We start with a nanobody and its target, the bacterial ribosome maturation factor RimM.

Target sequence: MADKSGQRLVVLGRISGLHGVQGWVKIFSHTDPREGIVKYTPWLIRRDGKWEGIKVVSGRRHGKTVVAKIEGVNDRNQAAELLECDIAVERSQLPPSSQDDYYWTDLENLSVQTVDGELLGRIDYLFETGSNDVMVVQGERQRLIPFIEPDVVKQVDLENGLMVVDWDPEF

Starting nanobody: QVQLVESGGGLVQAGGSLRLSCAASGIISSFDVMAWYRQDPGKQRALVARITRGGSTRYDDSVKGRFTISRDNAKNTVHLQMNSLKPEDTAVYYCNALDFEDLRAYWGQGTQVTVSS

In silico complex, binder last:
Amino acid sequence: MADKSGQRLVVLGRISGLHGVQGWVKIFSHTDPREGIVKYTPWLIRRDGKWEGIKVVSGRRHGKTVVAKIEGVNDRNQAAELLECDIAVERSQLPPSSQDDYYWTDLENLSVQTVDGELLGRIDYLFETGSNDVMVVQGERQRLIPFIEPDVVKQVDLENGLMVVDWDPEF
Amino acid sequence: QVQLVESGGGLVQAGGSLRLSCAASGIISSFDVMAWYRQDPGKQRALVARITRGGSTRYDDSVKGRFTISRDNAKNTVHLQMNSLKPEDTAVYYCNALDFEDLRAYWGQGTQVTVSS
């Protein structure tokens, strides 16, 4: 259903905890504003390597986190089965991305090469810092490359699975 | 100079448990990310689990519910509690630590985990 139907999934958050005894869950959300994640329905959660749809009945901001009520999840035991599941939506539910804006799941596994064509490896994951996001690139060795456009990242070609960086391969 | 020293590997029967530990030596304040990777024979090194300075965790799907990563920021240590071990968990396990200020990645030498049937 998910990727074989020509649909791409975007991870927007994670079920990070339990809230109360009536089956509500806490959500670590990557959306801005954080509670925006509840507007994208249905959510797809990853279990046993497969994406499954769930319906969000209600949700709201709760302090620094978001709490949500999921249809059919009515007690703590049922809610606990969802802990640590990633939350994704179909890309069609999101505004179209611009050339300069990328979802991190789009960047994972891209080949990374220098402007001179030297292959550095593939993006394993990205990590948000207080300043610039950092790409963890796995190749001959692990490299940490800041995601800075246009100074470092010169091209992102999602169709061909390629990123071009202005980076010293000896760094 | 920073060094990562792993311990706790070894031979264990299926269904058993092991606890891996990794301690950093040298002059450091704290790592932004600490992680465990494993390398199966004939395959590339793959993430098993990672943990941020603030305690946020991520696990590979194959180990969720069986493995638990934890860290002690004051001691600059990271641990991997491995329960319900399976023969497919057999691999060399590597400690990894990332310093985003200096853009440096550190690796341990690896510790062998062998799970017999």

Every structure here is modelled, and every verdict on binding comes from a computed assessment of the interface, not an experiment. Residues are numbered sequentially along each chain, without an antibody numbering scheme.

The nanobody sits against a group of RimM strands. From its CDR3 loop, Leu98 rests on the target's Val136 and Leu144, Phe100 on Phe127, Thr129, Val134 and Leu144, and Leu103 on Val134, Leu144, Trp167 and Phe171. The binder's Asn96 hydrogen-bonds to the target's Gln142, which also meets binder Ala105 and Trp107.

Elsewhere, binder Val33 and Thr52 touch target Phe127, and binder Arg50 lies against Tyr125. The nanobody's Arg58 and Asp61 form salt bridges with RimM's Asp86 and Arg46, while its Tyr37 and Lys64 hydrogen-bond to Gln138 and the Glu84 backbone, respectively.

All mutations are in the binder, and each design is built on and compared with the best so far, which we call the incumbent.

## Design 1: Two tyrosines

L98Y+L103Y is predicted to impair binding. Both leucines lie on hydrophobic surface around the target's Leu144, and with the tyrosines the model finds no reliable pose. Large rings with polar tips may fit poorly there, though we cannot tell which matters more.

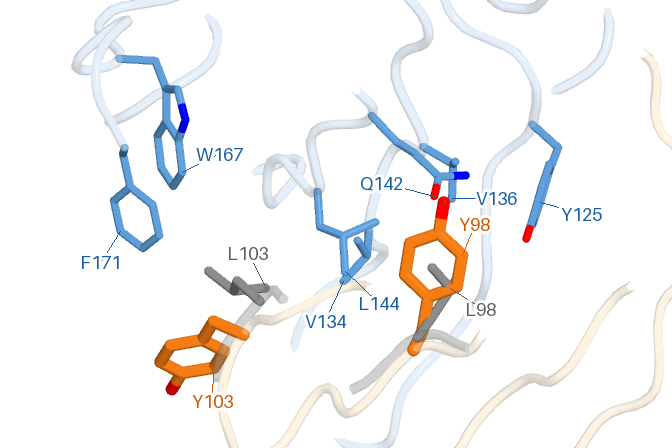
L98Y+L103Y laid onto the incumbent's pose near target Val136, Leu144 and Trp167, with old side chains gray, new ones orange and target residues blue. In every panel, a dashed line is a polar contact in that particular model; the text counts only contacts that most of the models share.

## Design 2: Position 57

T57M scores level with the incumbent, which stays. In CDR2, Thr57 only grazes the target's Arg14 and Glu84, and methionine makes no lasting contact. There seems little to gain or lose here.

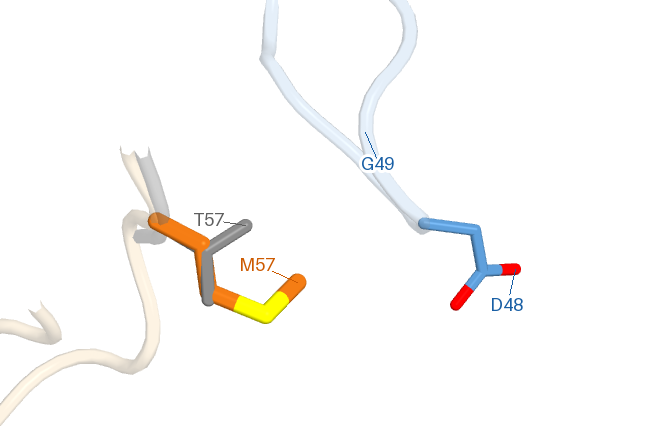
T57M near target Asp48 and Gly49, with the old binder laid onto the new pose.

## Design 3: Valine at 103

With L103V, the design scores far below the incumbent. Leucine reaches the target's Val134, Leu144, Trp167 and Phe171, whereas the valine variant cannot be placed with confidence. Valine is hydrophobic too, but probably too short to fill this patch.

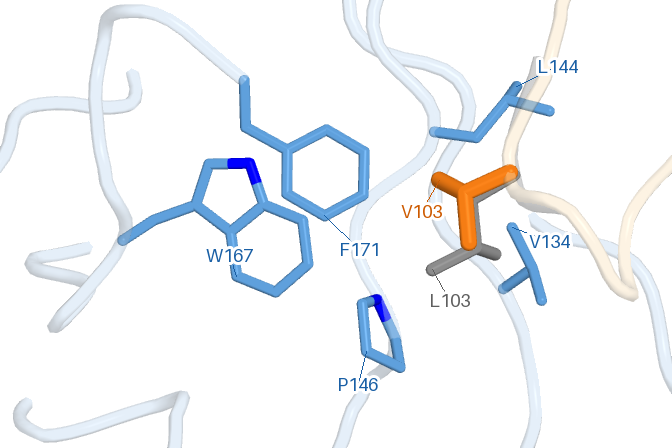
L103V laid onto the incumbent's pose, beside target Val134, Leu144, Trp167 and Phe171.

## Design 4: Positions 96 and 98

N96W+L98V is predicted to impair binding severely, and no dependable pose emerges. Tryptophan replaces a small amide that hydrogen-bonds to target Gln142, while valine shortens the side chain facing target Val136 and Leu144. Either could be responsible.

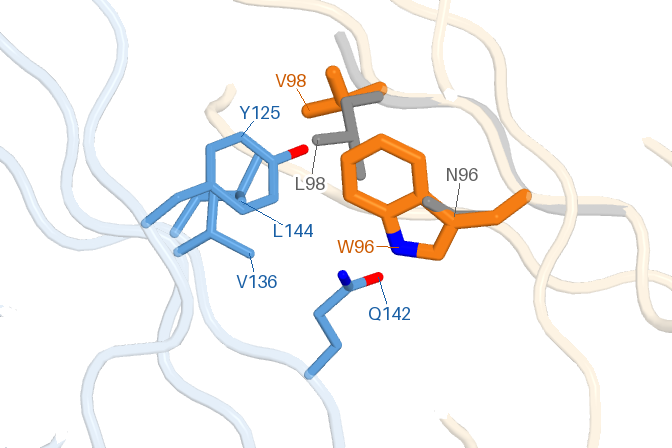
N96W+L98V laid onto the incumbent's pose, near target Val136, Gln142 and Leu144.

## Design 5: Changing charges

R50Y+L103D falls far below the incumbent in score. Arg50 loses its place on the target's Tyr125 and Leu103 its hydrophobic seat, as the whole pose becomes uncertain. Burying aspartate's charge among nonpolar groups should be costly, but the tyrosine may contribute too.

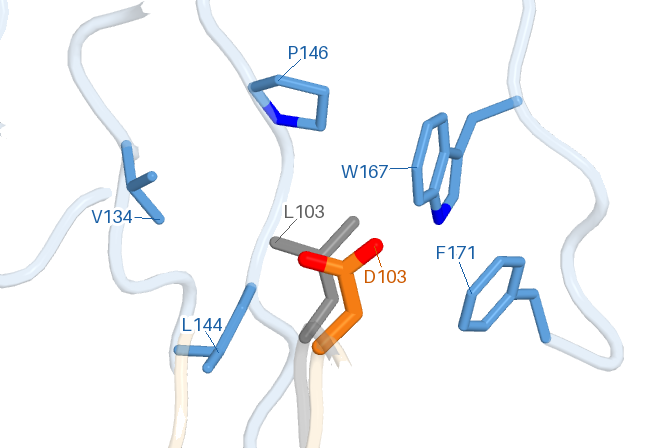
L103D laid onto the incumbent's pose, among target Val134, Leu144, Trp167 and Phe171.

## Design 6: Rings at 57 and 103

T57Y+L103F leaves predicted binding essentially unchanged, so we keep the incumbent. Tyr57, like methionine before it, finds no stable partner. Phe103 retains the target's Val134, Leu144 and Phe171 and trades Trp167 for Pro146. Apparently this patch can take a nonpolar ring.

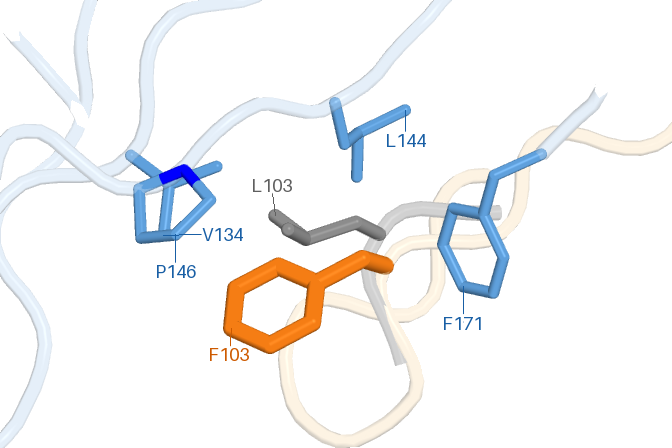
L103F against target Val134, Leu144, Pro146 and Phe171, with the old binder laid onto the new pose.

## Design 7: Two phenylalanines

For L98F+L103F, the prediction is a large impairment of binding, with no trustworthy pose. Since Phe103 was just tolerated, suspicion falls on Phe98. The space leucine occupies by target Val136 and Leu144 may be too tight for a ring, or the two rings may crowd each other.

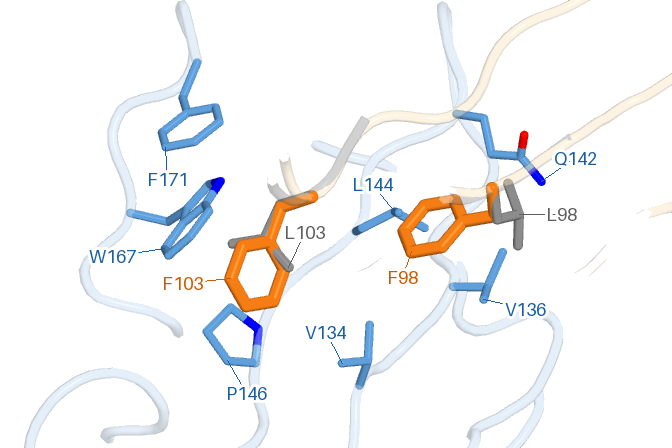
L98F+L103F laid onto the incumbent's pose, near target Val134, Val136, Leu144 and Phe171.

## Design 8: Alanine at 103

L103A scores far below the incumbent. A methyl group can hardly span the target surface from Val134 to Phe171 as leucine does, and the model settles on no pose. Together with valine, this suggests that position 103 needs reach.

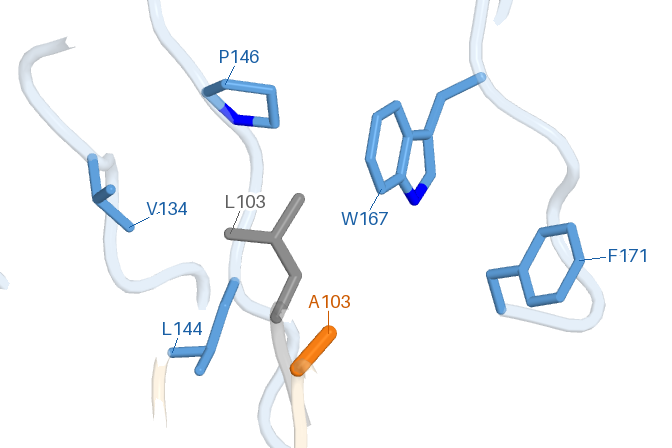
L103A with target Val134, Leu144, Pro146, Trp167 and Phe171.

## Design 9: Glycine at 99

D99G is predicted to impair binding. Asp99 merely brushes the target's Leu144, yet without it the pose is no longer reliable. The contacts don't explain this; perhaps glycine loosens the loop that presents the binder's Leu98 and Phe100.

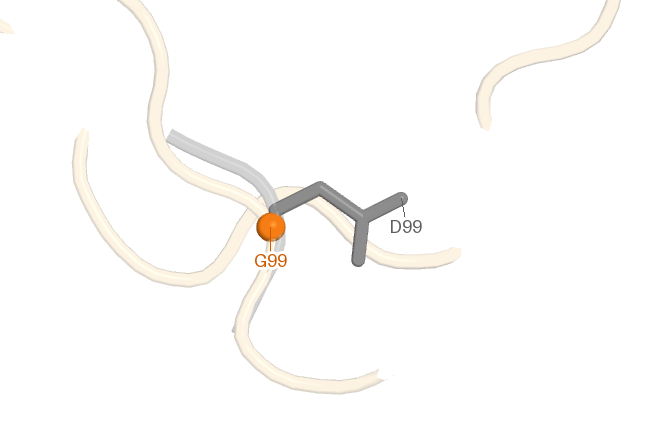
D99G, with no target residue close enough to be drawn.

## Design 10: Proline at 98

L98P is predicted to improve binding and becomes the incumbent. Proline keeps the target's Leu144, gives up Val136, and the pose shifts. Binder Asp32, Val33 and Tyr37 gain packing on target Phe127, Tyr125 and Gln138, respectively. Meanwhile binder Thr52 leaves Phe127, Phe100 leaves Thr129, and Leu103 leaves Phe171.

Proline is compact and restricts the backbone, so it may hold CDR3 in a shape that seats the nanobody better.

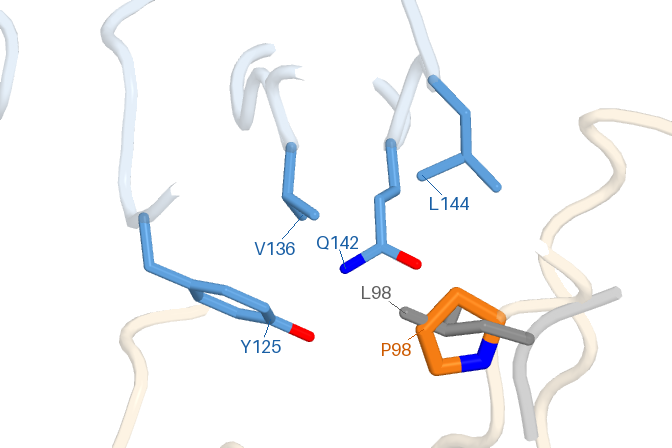
L98P with target Tyr125, Val136, Gln142 and Leu144.

## Design 11: Phenylalanine at 98

P98F scores far below the new incumbent. Proline's contact with target Leu144 gives way to an uncertain pose. This mutation both adds bulk and releases the backbone, and it fits the earlier hints that rings as large as this are unwelcome at 98.

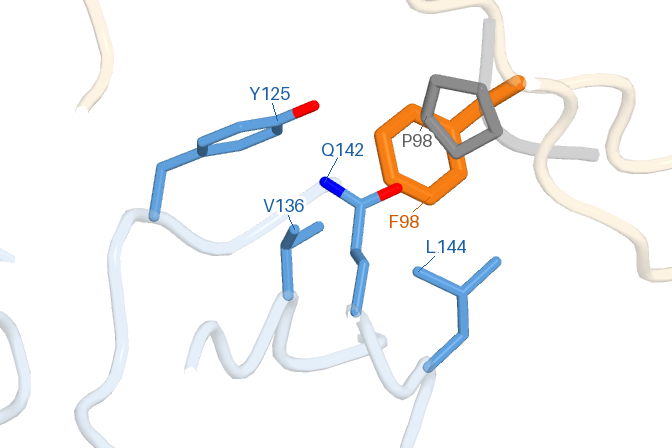
P98F laid onto the incumbent's pose, near target Tyr125, Val136, Gln142 and Leu144.

## Design 12: Positions 100 and 103

F100Q+L103F is predicted to impair binding sharply. In the incumbent, Phe100 covers the target's Phe127, Val134, Val136 and Leu144; glutamine touches only Phe127 and Thr129. Phe103 keeps Leu144 but loses leucine's contacts with target Val134, Pro146 and Trp167.

A new backbone hydrogen bond from binder Gly55 to target Arg46 does not compensate. Polar glutamine is the likelier culprit, although Phe103 was tolerated only before Pro98 arrived.

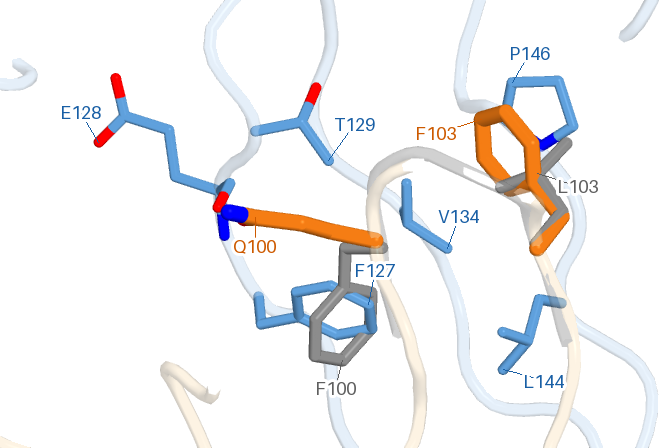
F100Q+L103F near target Phe127, Thr129, Val134 and Leu144, with the old binder laid onto the new pose.

## Design 13: Positions 56 and 104

S56R+R104Q scores above the incumbent and replaces it, with Pro98 retained. Ser56 has no steady partner, but arginine reaches from CDR2 to form a salt bridge with the target's Asp86, despite coming near the like-charged Arg14. Position 104 just skims target Leu144 both before and after.

Binder Phe100 regains target Thr129, and binder Arg58 loses a salt bridge to Glu108. The new bridge to Asp86 is a plausible reason for the gain, but neither mutation is tested alone.

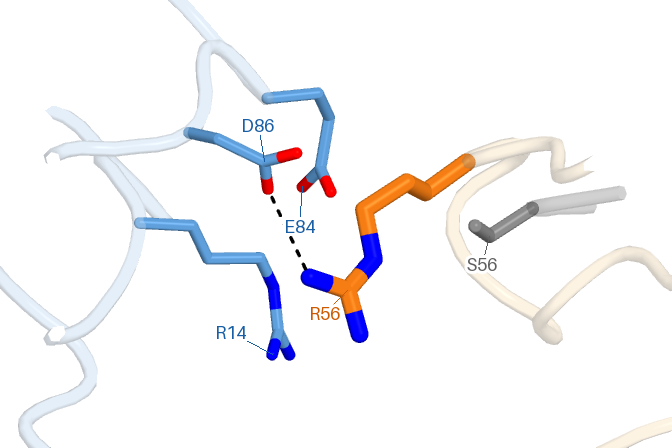
S56R with target Arg14, Glu84 and Asp86.

## Design 14: Positions 99 and 105

D99F+A105R brings a large predicted impairment of binding, and the model cannot place the nanobody confidently. Asp99 has little contact with the target, while Ala105 fits against its Gln142. Arginine may be too long there, or repelled by the target's nearby Arg141 and Arg143; phenylalanine might also disturb the loop.

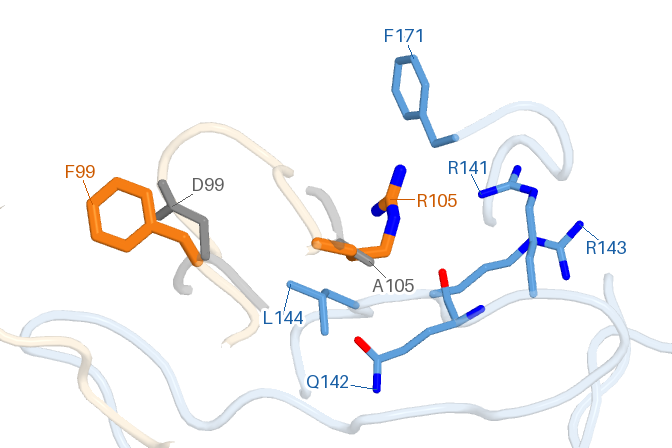
D99F+A105R near target Arg141, Gln142, Arg143 and Leu144.

## Design 15: Positions 28 and 100

I28T+F100V scores far below the incumbent. Position 28, in CDR1, makes no lasting target contact as either residue. Val100 keeps the target's Phe127 and Thr129 but loses Val134, Val136 and Leu144. Binder Leu103 also slips off Val134 and Pro146, though Pro98 picks up Phe127. Losing the ring probably leaves the hydrophobic center underfilled.

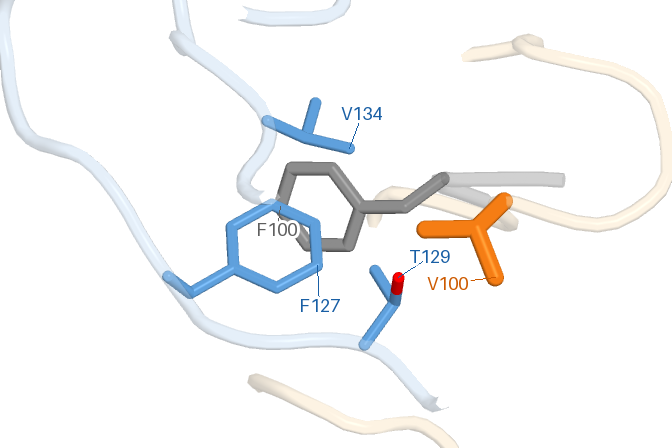
F100V near target Phe127, Thr129 and Val134, with the old binder laid onto the new pose.

## Design 16: Asparagine and phenylalanine

D99N+A105F is predicted to impair binding greatly. Asn99, like aspartate, scarcely meets target Leu144. Phe105 spreads beyond the target's Gln142 to Val136, Arg143 and Leu144, and the pose moves. Binder Asp32, Pro98 and Phe100 gain contacts, but binder Tyr37 loses its hydrogen bonds to target Asp124 and Gln142 and its packing on Gln138.

The ring may lever the framework away, so extra contact in one place need not help overall. Asn99's share is unknown.

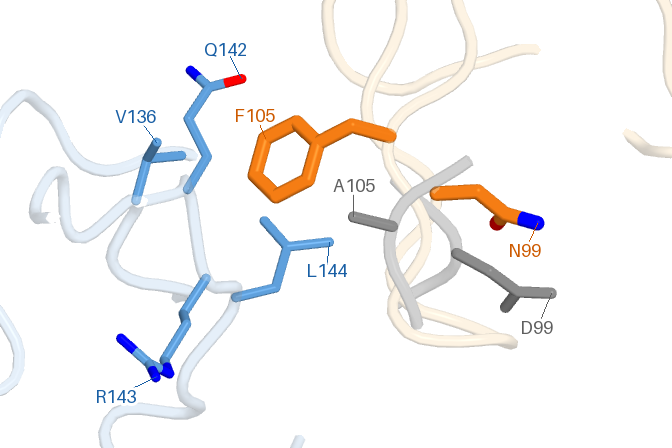
D99N+A105F with target Val136, Gln142, Arg143 and Leu144.

## Design 17: Isoleucine at 103

L103I scores below the incumbent. Leucine here touches the target's Val134, Leu144, Pro146, Trp167 and Phe171; isoleucine keeps only Leu144. The two are isomers, so shape appears to matter: isoleucine, like valine, branches next to the backbone.

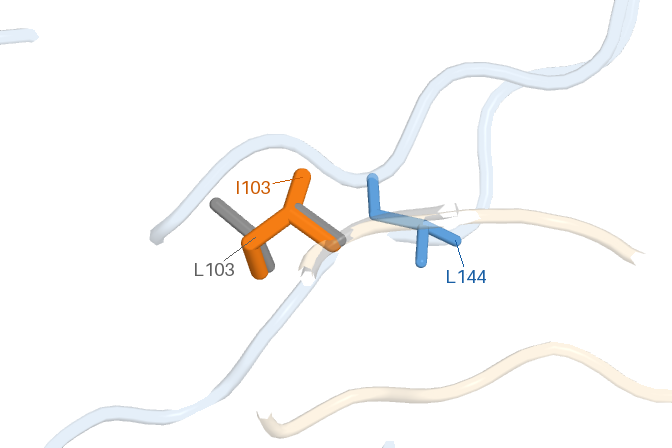
L103I beside target Leu144, with the old binder laid onto the new pose.

## Design 18: Positions 58 and 100

With R58H+F100V, predicted binding is heavily impaired. Histidine loses Arg58's salt bridge to target Asp86, and Val100 holds target Phe127, Thr129 and Val134 but misses Val136 and Leu144. Binder Pro98 gains Phe127, while framework residues Tyr37, Gln44 and Leu47 lose packing on target Gln138, Gly139 and Asp124, respectively. Both mutations remove contacts, so we cannot divide the blame.

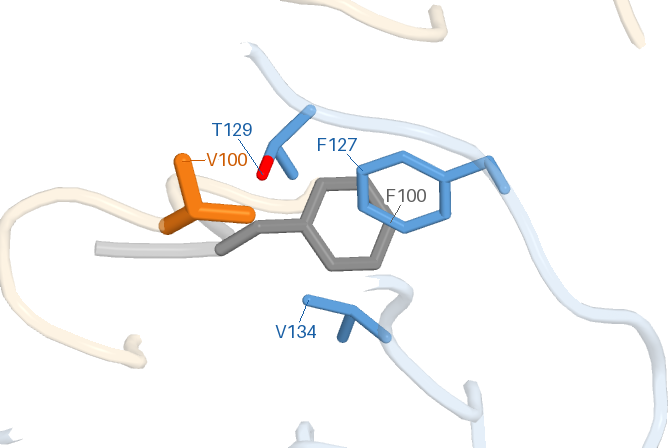
F100V beside target Phe127, Thr129 and Val134, with the old binder laid onto the new pose.

## What RimM asks of a binder

The best design overall is design 13, carrying L98P+S56R+R104Q. It scores far above the start, and its modelled interface is moderately confident.

Final nanobody: QVQLVESGGGLVQAGGSLRLSCAASGIISSFDVMAWYRQDPGKQRALVARITRGGRTRYDDSVKGRFTISRDNAKNTVHLQMNSLKPEDTAVYYCNAPDFEDLQAYWGQGTQVTVSS

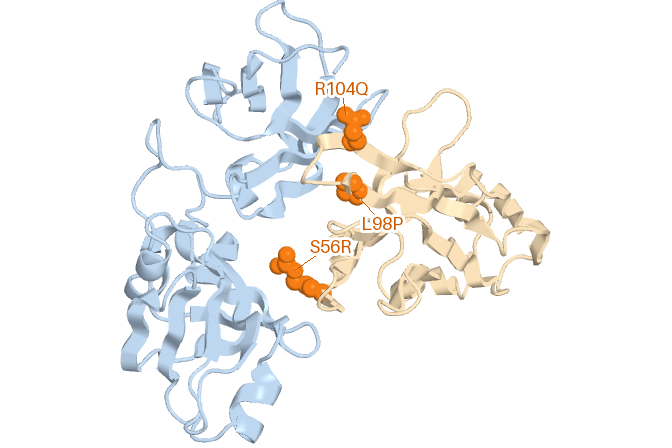
The whole final complex, with the target pale blue, the binder pale orange and side chains that differ from the start as orange spheres.

The predictions favor a well-fitted hydrophobic center around the target's Val134 and Leu144. Binder Phe100 spreads from there to Phe127 and Val136, and binder Leu103 to Pro146, Trp167 and Phe171. Leucine is the preferred choice at 103, with phenylalanine tolerated in one setting. At 98, compact, rigid proline does best.

Around that center, the models favor arginines at binder positions 56 and 58 facing the target's Asp86, though neither is tested in isolation. The best design also keeps binder Tyr37 hydrogen-bonded to target Asp124 and Gln142, with Asn96 and a small Ala105 against Gln142. Binder position 57 seems to matter little.

The predictions argue against short or beta-branched side chains at 103, aromatic rings at 98, and glycine at 99, even though Asp99 hardly meets the target. On evidence from paired mutations only, they also discourage charge at 103, a smaller or polar residue at 100, and bulk at 96 or 105.